Side-chain replacements in a minibinder against a PadR family regulator

The target is a PadR family transcriptional regulator from Actinomycetes.

Target sequence: MRAALGILVLRALEAGPSYGYAIISDLAAHGLGTVKGGTLYPLLTRYERAGYVTAEWRAGDGGPGRKYFSLTESGREALERLRGSWRLFASNADDYLTGTAGKDLG

Starting binder sequence: SLEPYKAEYRRMTANVRTEEEIIAASDAAFDLFDSILGGLGLMPEAEEIFNWVDLEKDRWIRENR

The predicted pose of the binder on its target:
Amino acid sequence: MRAALGILVLRALEAGPSYGYAIISDLAAHGLGTVKGGTLYPLLTRYERAGYVTAEWRAGDGGPGRKYFSLTESGREALERLRGSWRLFASNADDYLTGTAGKDLG
Amino acid sequence: SLEPYKAEYRRMTANVRTEEEIIAASDAAFDLFDSILGGLGLMPEAEEIFNWVDLEKDRWIRENR
């Protein structure tokens, strides 16, 4: 679901600072697909350059450090706008596909 | 060992000159290493090398600004 990935990444950061691998794990745990590092890390770079996230490198205790990302004010505003658009689309799509917004459990 | 991946990144970035070039080479490295390390992104070795590449990219940009 590449069209939705950008929204999901911002949503993953809404709960607080996080790092790339934690975001991958979180999305997989929610059944939202296995996001490849080769897809996620370039997206995070684009978001950092766009000002939607800030990054802070945190040293590990003898292990590898991690780059932590946090939403900026601009990133939070973008998430709220995208969330609203997604909710409207999803509600309308579900109504169209089911005719009554019911489940497709057959 | 992660040294073969680091050596490959150094080869891929040896001739980059601009911020756009290091970002593109780093994105290519993320993709290449993801394909070699099993493609799921949940392996511990994948996290370590992805973090390292990302930090090296940031270091290059900072030092070549």

Every structure here is a computed model, and every verdict on binding is a prediction from the modeled interface, not a measurement.

Mutant 1. Ile23His and Gly39Tyr, both in helix 2 of the binder, together give lower predicted affinity than the starting sequence. Ile23 originally rests against the target's Thr45, while Gly39 has no lasting contact with the target. The mutant cannot be placed reliably on the target, and the effects of the two replacements cannot be separated. The starting sequence remains the working design.

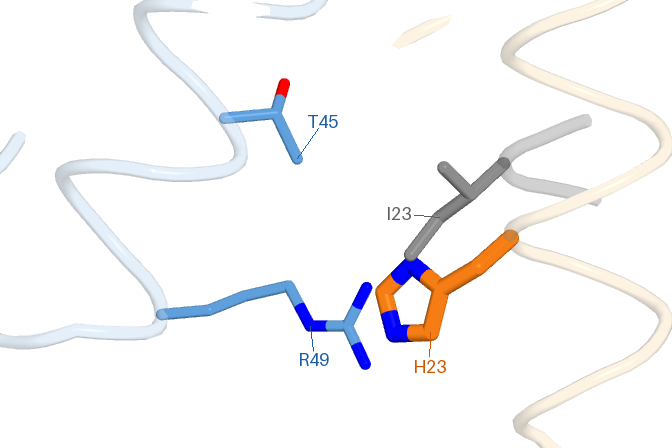
Ile23His near target Thr45 and Arg49, with the old side chain in gray, the new one in orange and the target's residues in blue. In every panel, a dashed line is a polar contact in that particular model; the text counts only contacts that most of the models share.

Mutant 2. With Ile23Thr alone, predicted affinity is also lower. Threonine keeps the branched shape of isoleucine but is smaller and more polar, so it probably offers less nonpolar surface to target Thr45. The model yields no dependable bound arrangement in which to check this.

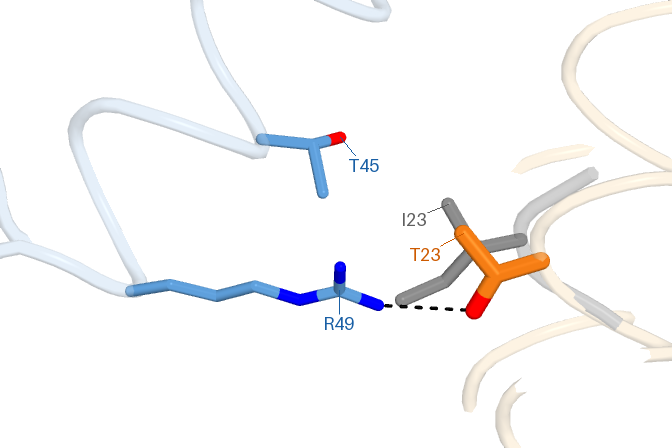
Ile23Thr beside the target's Thr45 and Arg49.

Mutant 3. Glu47Asp, in helix 3, leaves predicted affinity about the same. Aspartate is one methylene shorter, yet it still lies against target Tyr21 and forms the salt bridge to target Arg66. Either acid seems to serve in this background, and the working design keeps glutamate.

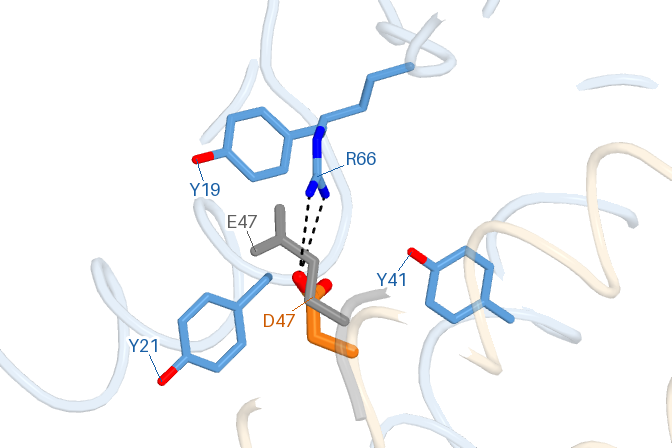
Glu47Asp with target Tyr19, Tyr21, Tyr41 and Arg66.

Mutant 4. Asp34Ala, in helix 2, lowers predicted affinity. The aspartate sits against Lys36 in a target loop, and with alanine the binder's position becomes uncertain. A carboxylate plausibly suits the surroundings of a lysine better than a lone methyl group does.

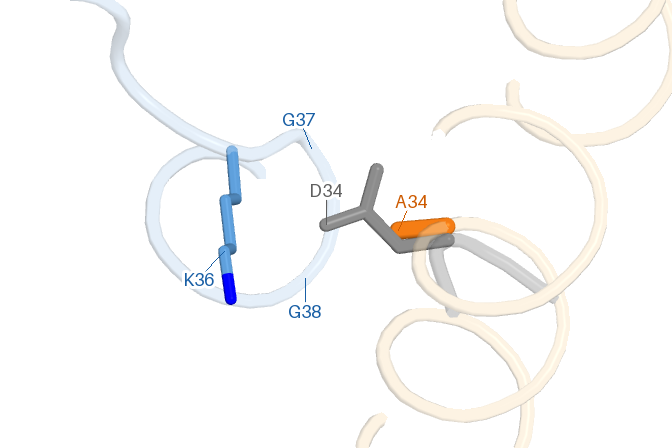
Asp34Ala overlaid on the earlier design's pose, near target Lys36, Gly37 and Gly38.

Mutant 5. Phe30Lys in helix 2 is combined with Gly41Leu in the following loop, and predicted affinity is lower. Binder Phe30 covers target Tyr41 and Pro42, while the backbone of binder Gly41 hydrogen-bonds to target Tyr21. No trustworthy complex emerges for the mutant. Lysine puts a charge where a ring met a largely nonpolar surface, and leucine restricts a backbone that glycine left flexible, so either could be responsible.

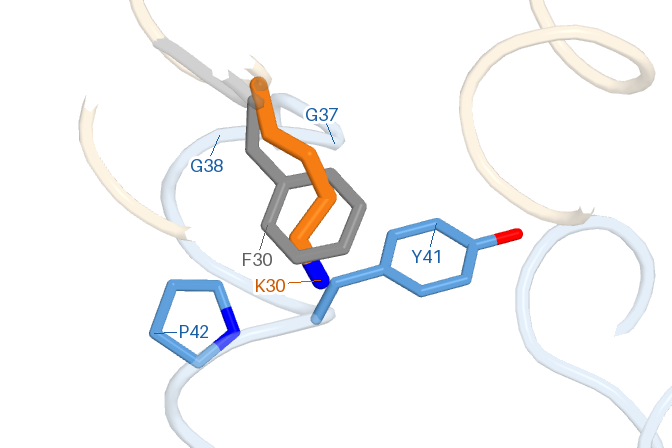
Phe30Lys overlaid on the earlier design's pose, with target Gly37, Gly38, Tyr41 and Pro42.

Mutant 6. Phe30Tyr in helix 2 and Asp54Ala in helix 3 together make predicted affinity much higher. Tyr30 preserves the ring contact with target Tyr41 and Pro42 and adds a hydroxyl. Asp54 touches target Tyr41 and forms a salt bridge with target Lys67, whereas Ala54 rests against target Trp57 instead. Stripping water from a carboxylate at an interface can cost more than a salt bridge repays, which may apply here, although neither replacement can be credited alone. Both enter the working design.

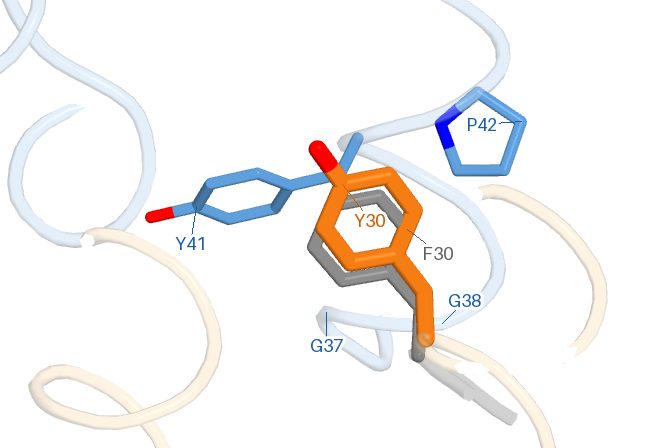
Phe30Tyr with the target's Gly37, Gly38, Tyr41 and Pro42.

Mutant 7. Leu55Tyr, in helix 3, gives higher predicted affinity. Leucine contacts Trp57 on a target strand, and tyrosine keeps that contact while also reaching Pro64 in a target loop. Aromatic rings fit well against both tryptophan and proline, so the wider coverage is a likely reason. Tyr55 is carried forward.

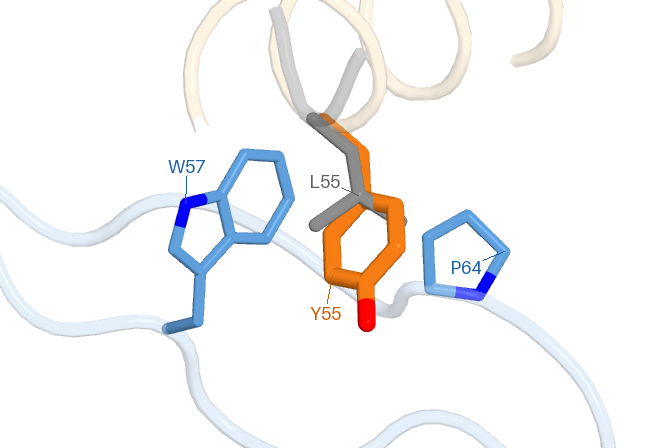
Leu55Tyr beside target Trp57 and Pro64.

Mutant 8. For Glu20Tyr, in helix 2, predicted affinity is essentially unchanged. In the working design Glu20 forms a salt bridge with target Arg49, while tyrosine finds no consistent partner. That ion pair appears to contribute little, as is common when charges stay exposed to water. Glu20 stays.

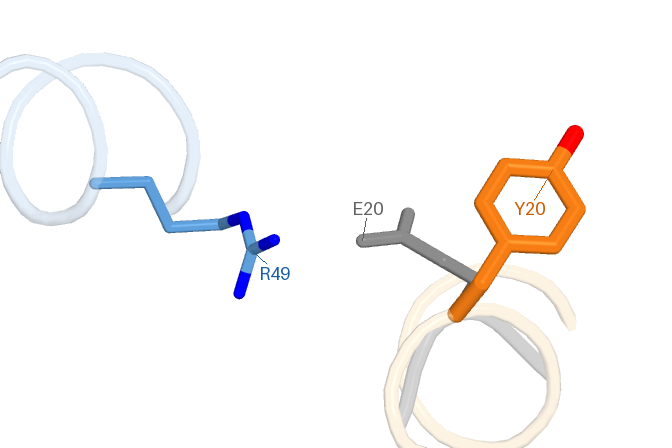
Glu20Tyr and the target's Arg49.

Mutant 9. Glu47Asp, now made in the design carrying Tyr30, Ala54 and Tyr55, lowers predicted affinity. Aspartate again keeps the contact with target Tyr21 and the salt bridge to target Arg66, but other contacts shift. Binder Asn51 gains contact with target Trp57 and a hydrogen bond to the backbone of target Lys67. Meanwhile, binder Asp34 and Phe50 lose their packing against target Gly38 and Tyr21, respectively. The shorter acid may require a small adjustment of the whole binder that this background tolerates less well than the starting one. The replacement is dropped.

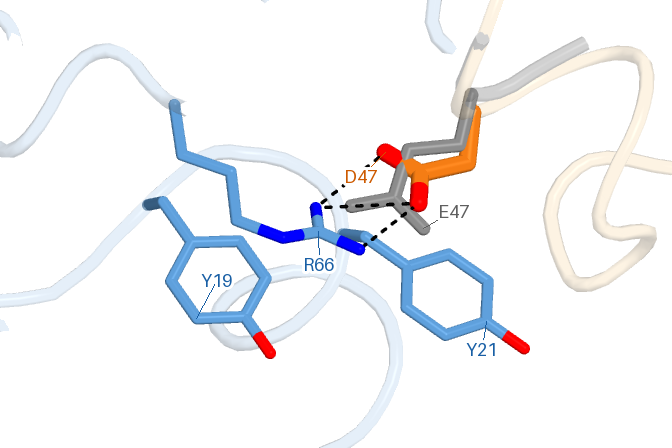
Glu47Asp with target Tyr19, Tyr21 and Arg66.

Mutant 10. Ala54Met makes no real difference to predicted affinity. Methionine keeps the contact with target Trp57 and extends to target Tyr41 and Lys67, but binder Phe50 parts from target Tyr21. These gains and losses may cancel. The position has room for a larger uncharged side chain, but the working design retains alanine.

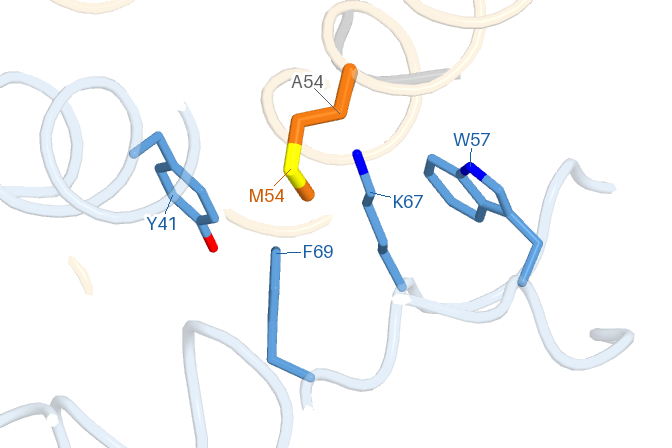
Ala54Met among target Tyr41, Trp57, Lys67 and Phe69.

Mutant 11. Ile23Asn comes out lower in predicted affinity. In the working design isoleucine lies against target Thr45 and Arg49, and asparagine only grazes them. The salt bridge from binder Glu20 to target Arg49 also disappears, as does the close approach of binder Lys57 to target Lys67. Since mutant 8 loses that salt bridge without evident cost, reduced nonpolar packing is the likelier cause, consistent with the other polar replacements here. Ile23 is kept.

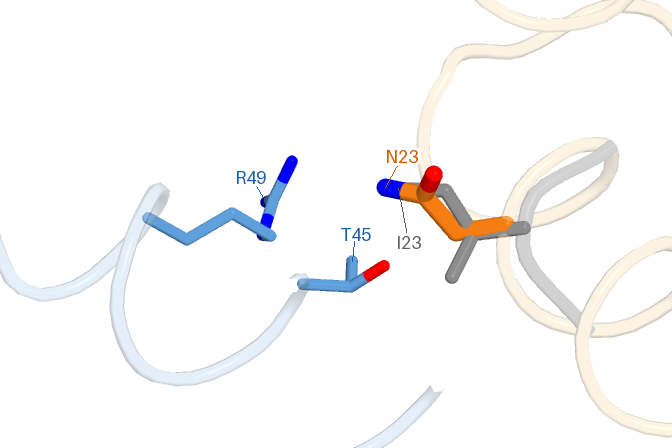
Ile23Asn next to target Thr45 and Arg49.

Mutant 12. With Asp34Leu, predicted affinity is much lower. Asp34 sits against target Lys36 and Gly38 in the working design, and the leucine mutant has no well-defined binding mode. Both a small and a larger nonpolar residue fare worse here, which suggests that the polar group matters near this lysine and the exposed glycine backbone.

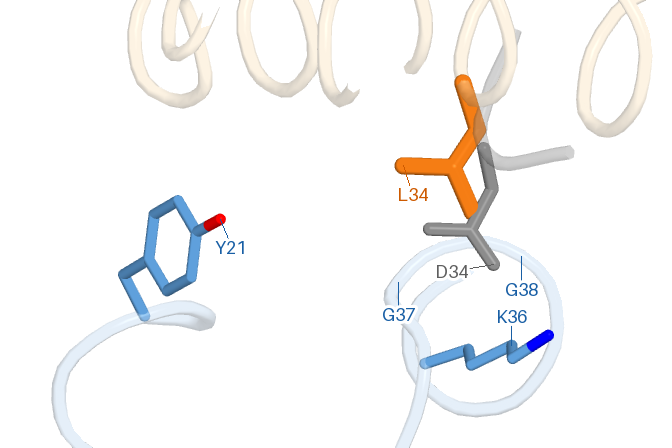
Asp34Leu with target Tyr21, Lys36, Gly37 and Gly38.

Mutant 13. Lys57Arg, in the binder's helix 3, lowers predicted affinity. Both side chains put a positive charge near target Lys67, and arginine also hydrogen-bonds to target Thr45. The contacts do not explain the decline. Lysine stays in the working design.

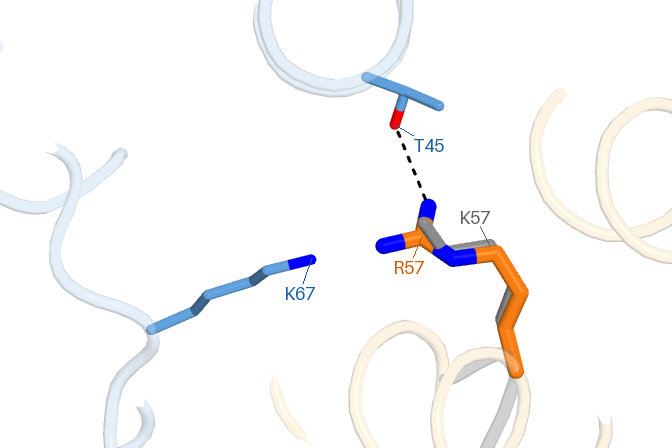
Binder replacement Lys57Arg near target Thr45 and Lys67.

Mutant 14. Phe50Leu, in helix 3, yields higher predicted affinity. Phenylalanine touches target Tyr21, Gly37 and Tyr41. Leucine gives up Tyr21 but keeps the others, and binder Asp34 now also meets target Gly37. A somewhat smaller hydrophobic side chain may let the binder settle more closely over the target's glycines. Leu50 joins the working design.

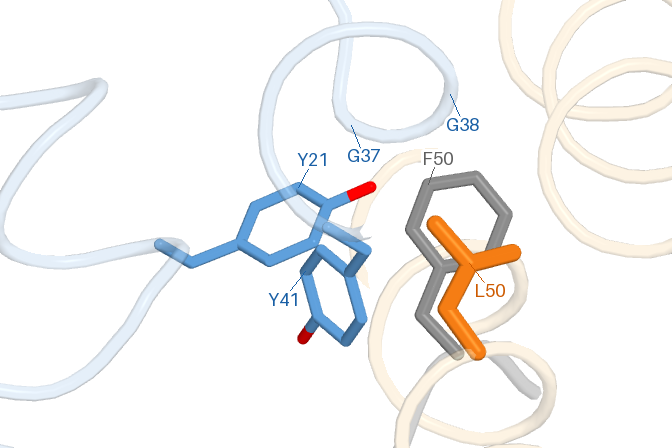
Phe50Leu among target Tyr21, Gly37, Gly38 and Tyr41.

Mutant 15. After Asn51Val, in helix 3, predicted affinity is far lower. Asn51 hydrogen-bonds to target Tyr41 and to the backbone of target Gly65, and the mutant cannot be positioned with any certainty. A valine side chain can form neither bond and is also a modest helix former, so the loss of a polar anchor, perhaps with some helix stability, is a reasonable explanation.

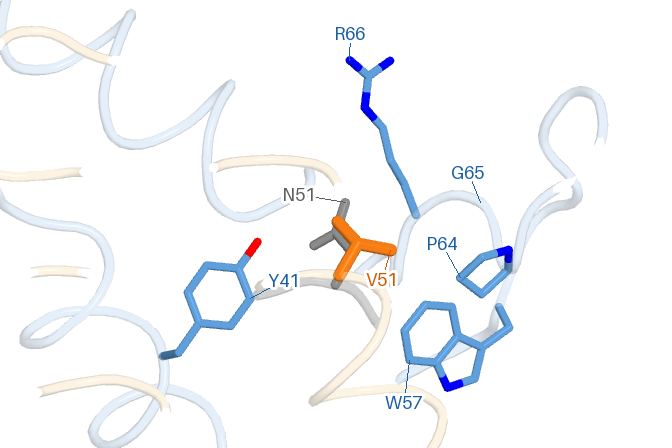
Asn51Val overlaid on the earlier design's pose, with target Tyr41, Trp57, Pro64, Gly65 and Arg66.

Mutant 16. Glu20Asp leaves predicted affinity roughly level. The shorter acid still pairs with target Arg49. Together with the tyrosine result, this points to a tolerant position, and the working design is left as it is.

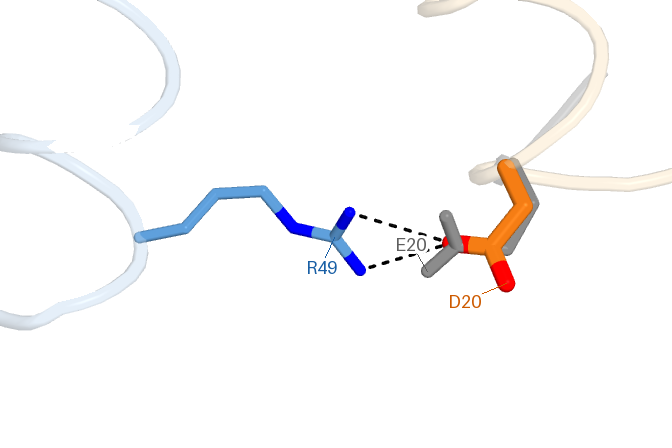
Glu20Asp and the target's Arg49.

Mutant 17. Glu47Arg makes predicted affinity much lower. Glutamate's contact with target Tyr21 and its salt bridge to target Arg66 are gone, and the binder adopts a different pose in which Arg47 has no stable partner. The charge reversal probably turns attraction to Arg66 into repulsion, so Glu47 remains.

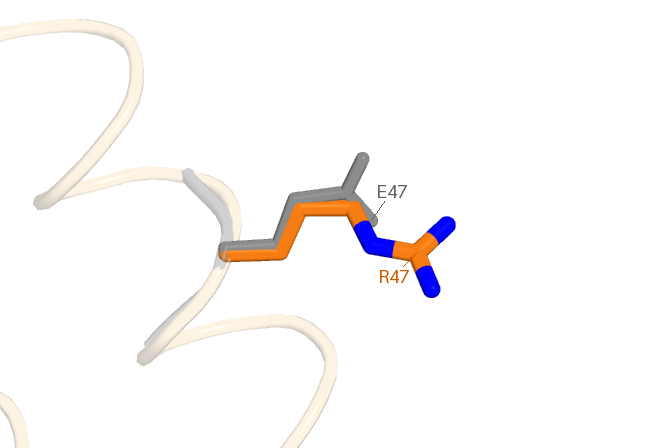
Glu47Arg with the old binder overlaid on the new pose, where no target residue is near enough to be drawn.

Mutant 18. Leu50Ala and Tyr55Arg, both in helix 3, together give far lower predicted affinity. Ala50 still meets target Tyr41 but falls short of Gly37, and Arg55 keeps target Trp57 but loses Pro64. Binder Asp34 gains a hydrogen bond to target Tyr21 while losing both its packing against target Gly38 and its hydrogen bond to that residue's backbone. Thinner packing is a plausible cause, but the share of each replacement is unknown. Neither is kept.

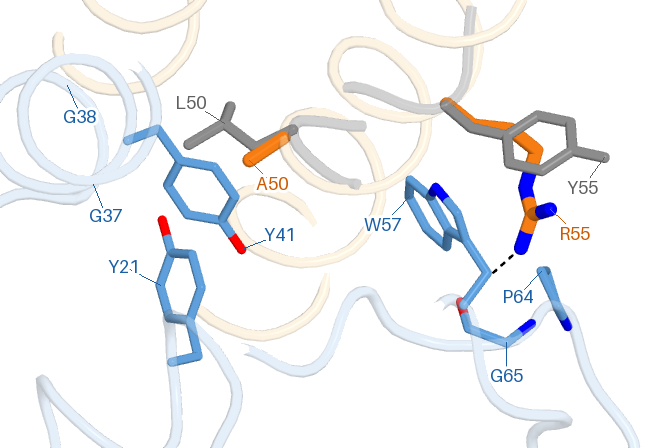
Leu50Ala and Tyr55Arg with target Tyr21, Gly37, Gly38, Tyr41, Trp57, Pro64 and Gly65.

The best design overall is mutant 14, which carries Phe30Tyr, Phe50Leu, Asp54Ala and Leu55Tyr. Its predicted affinity is much higher than that of the starting sequence, and its interface is modeled with confidence.

Final binder sequence: SLEPYKAEYRRMTANVRTEEEIIAASDAAYDLFDSILGGLGLMPEAEEILNWVAYEKDRWIRENR

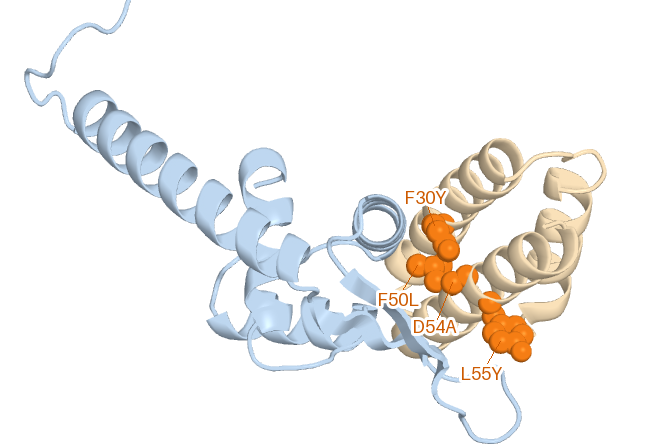
The whole final complex, with the target in pale blue, the binder in pale orange and the side chains that differ from the start as orange spheres.

Against this target, the predictions favor nonpolar and aromatic packing from binder helices 2 and 3. On helix 2, that means isoleucine at 23 against target Thr45 and Arg49, and an aromatic ring at 30 over target Tyr41 and Pro42. On helix 3, leucine is preferred to phenylalanine at 50, beside target Gly37 and Tyr41, and tyrosine is preferred to leucine at 55, where it spans target Trp57 and Pro64. Position 54 accepts alanine or methionine against target Trp57, though removal of its charge is tested only together with Phe30Tyr.

The predictions also favor keeping specific polar residues on the binder: Asp34 at the backbone of target Gly38, Glu47 paired with target Arg66, and Asn51 bonded to target Tyr41 and Gly65. Position 20 is much more forgiving, despite its salt bridge. The changes to avoid, by predicted affinity, are polar residues at 23, nonpolar ones at 34 or 51, a shorter acid or a positive charge at 47, arginine at 57, and the combinations of Lys30 with Leu41 and of Ala50 with Arg55.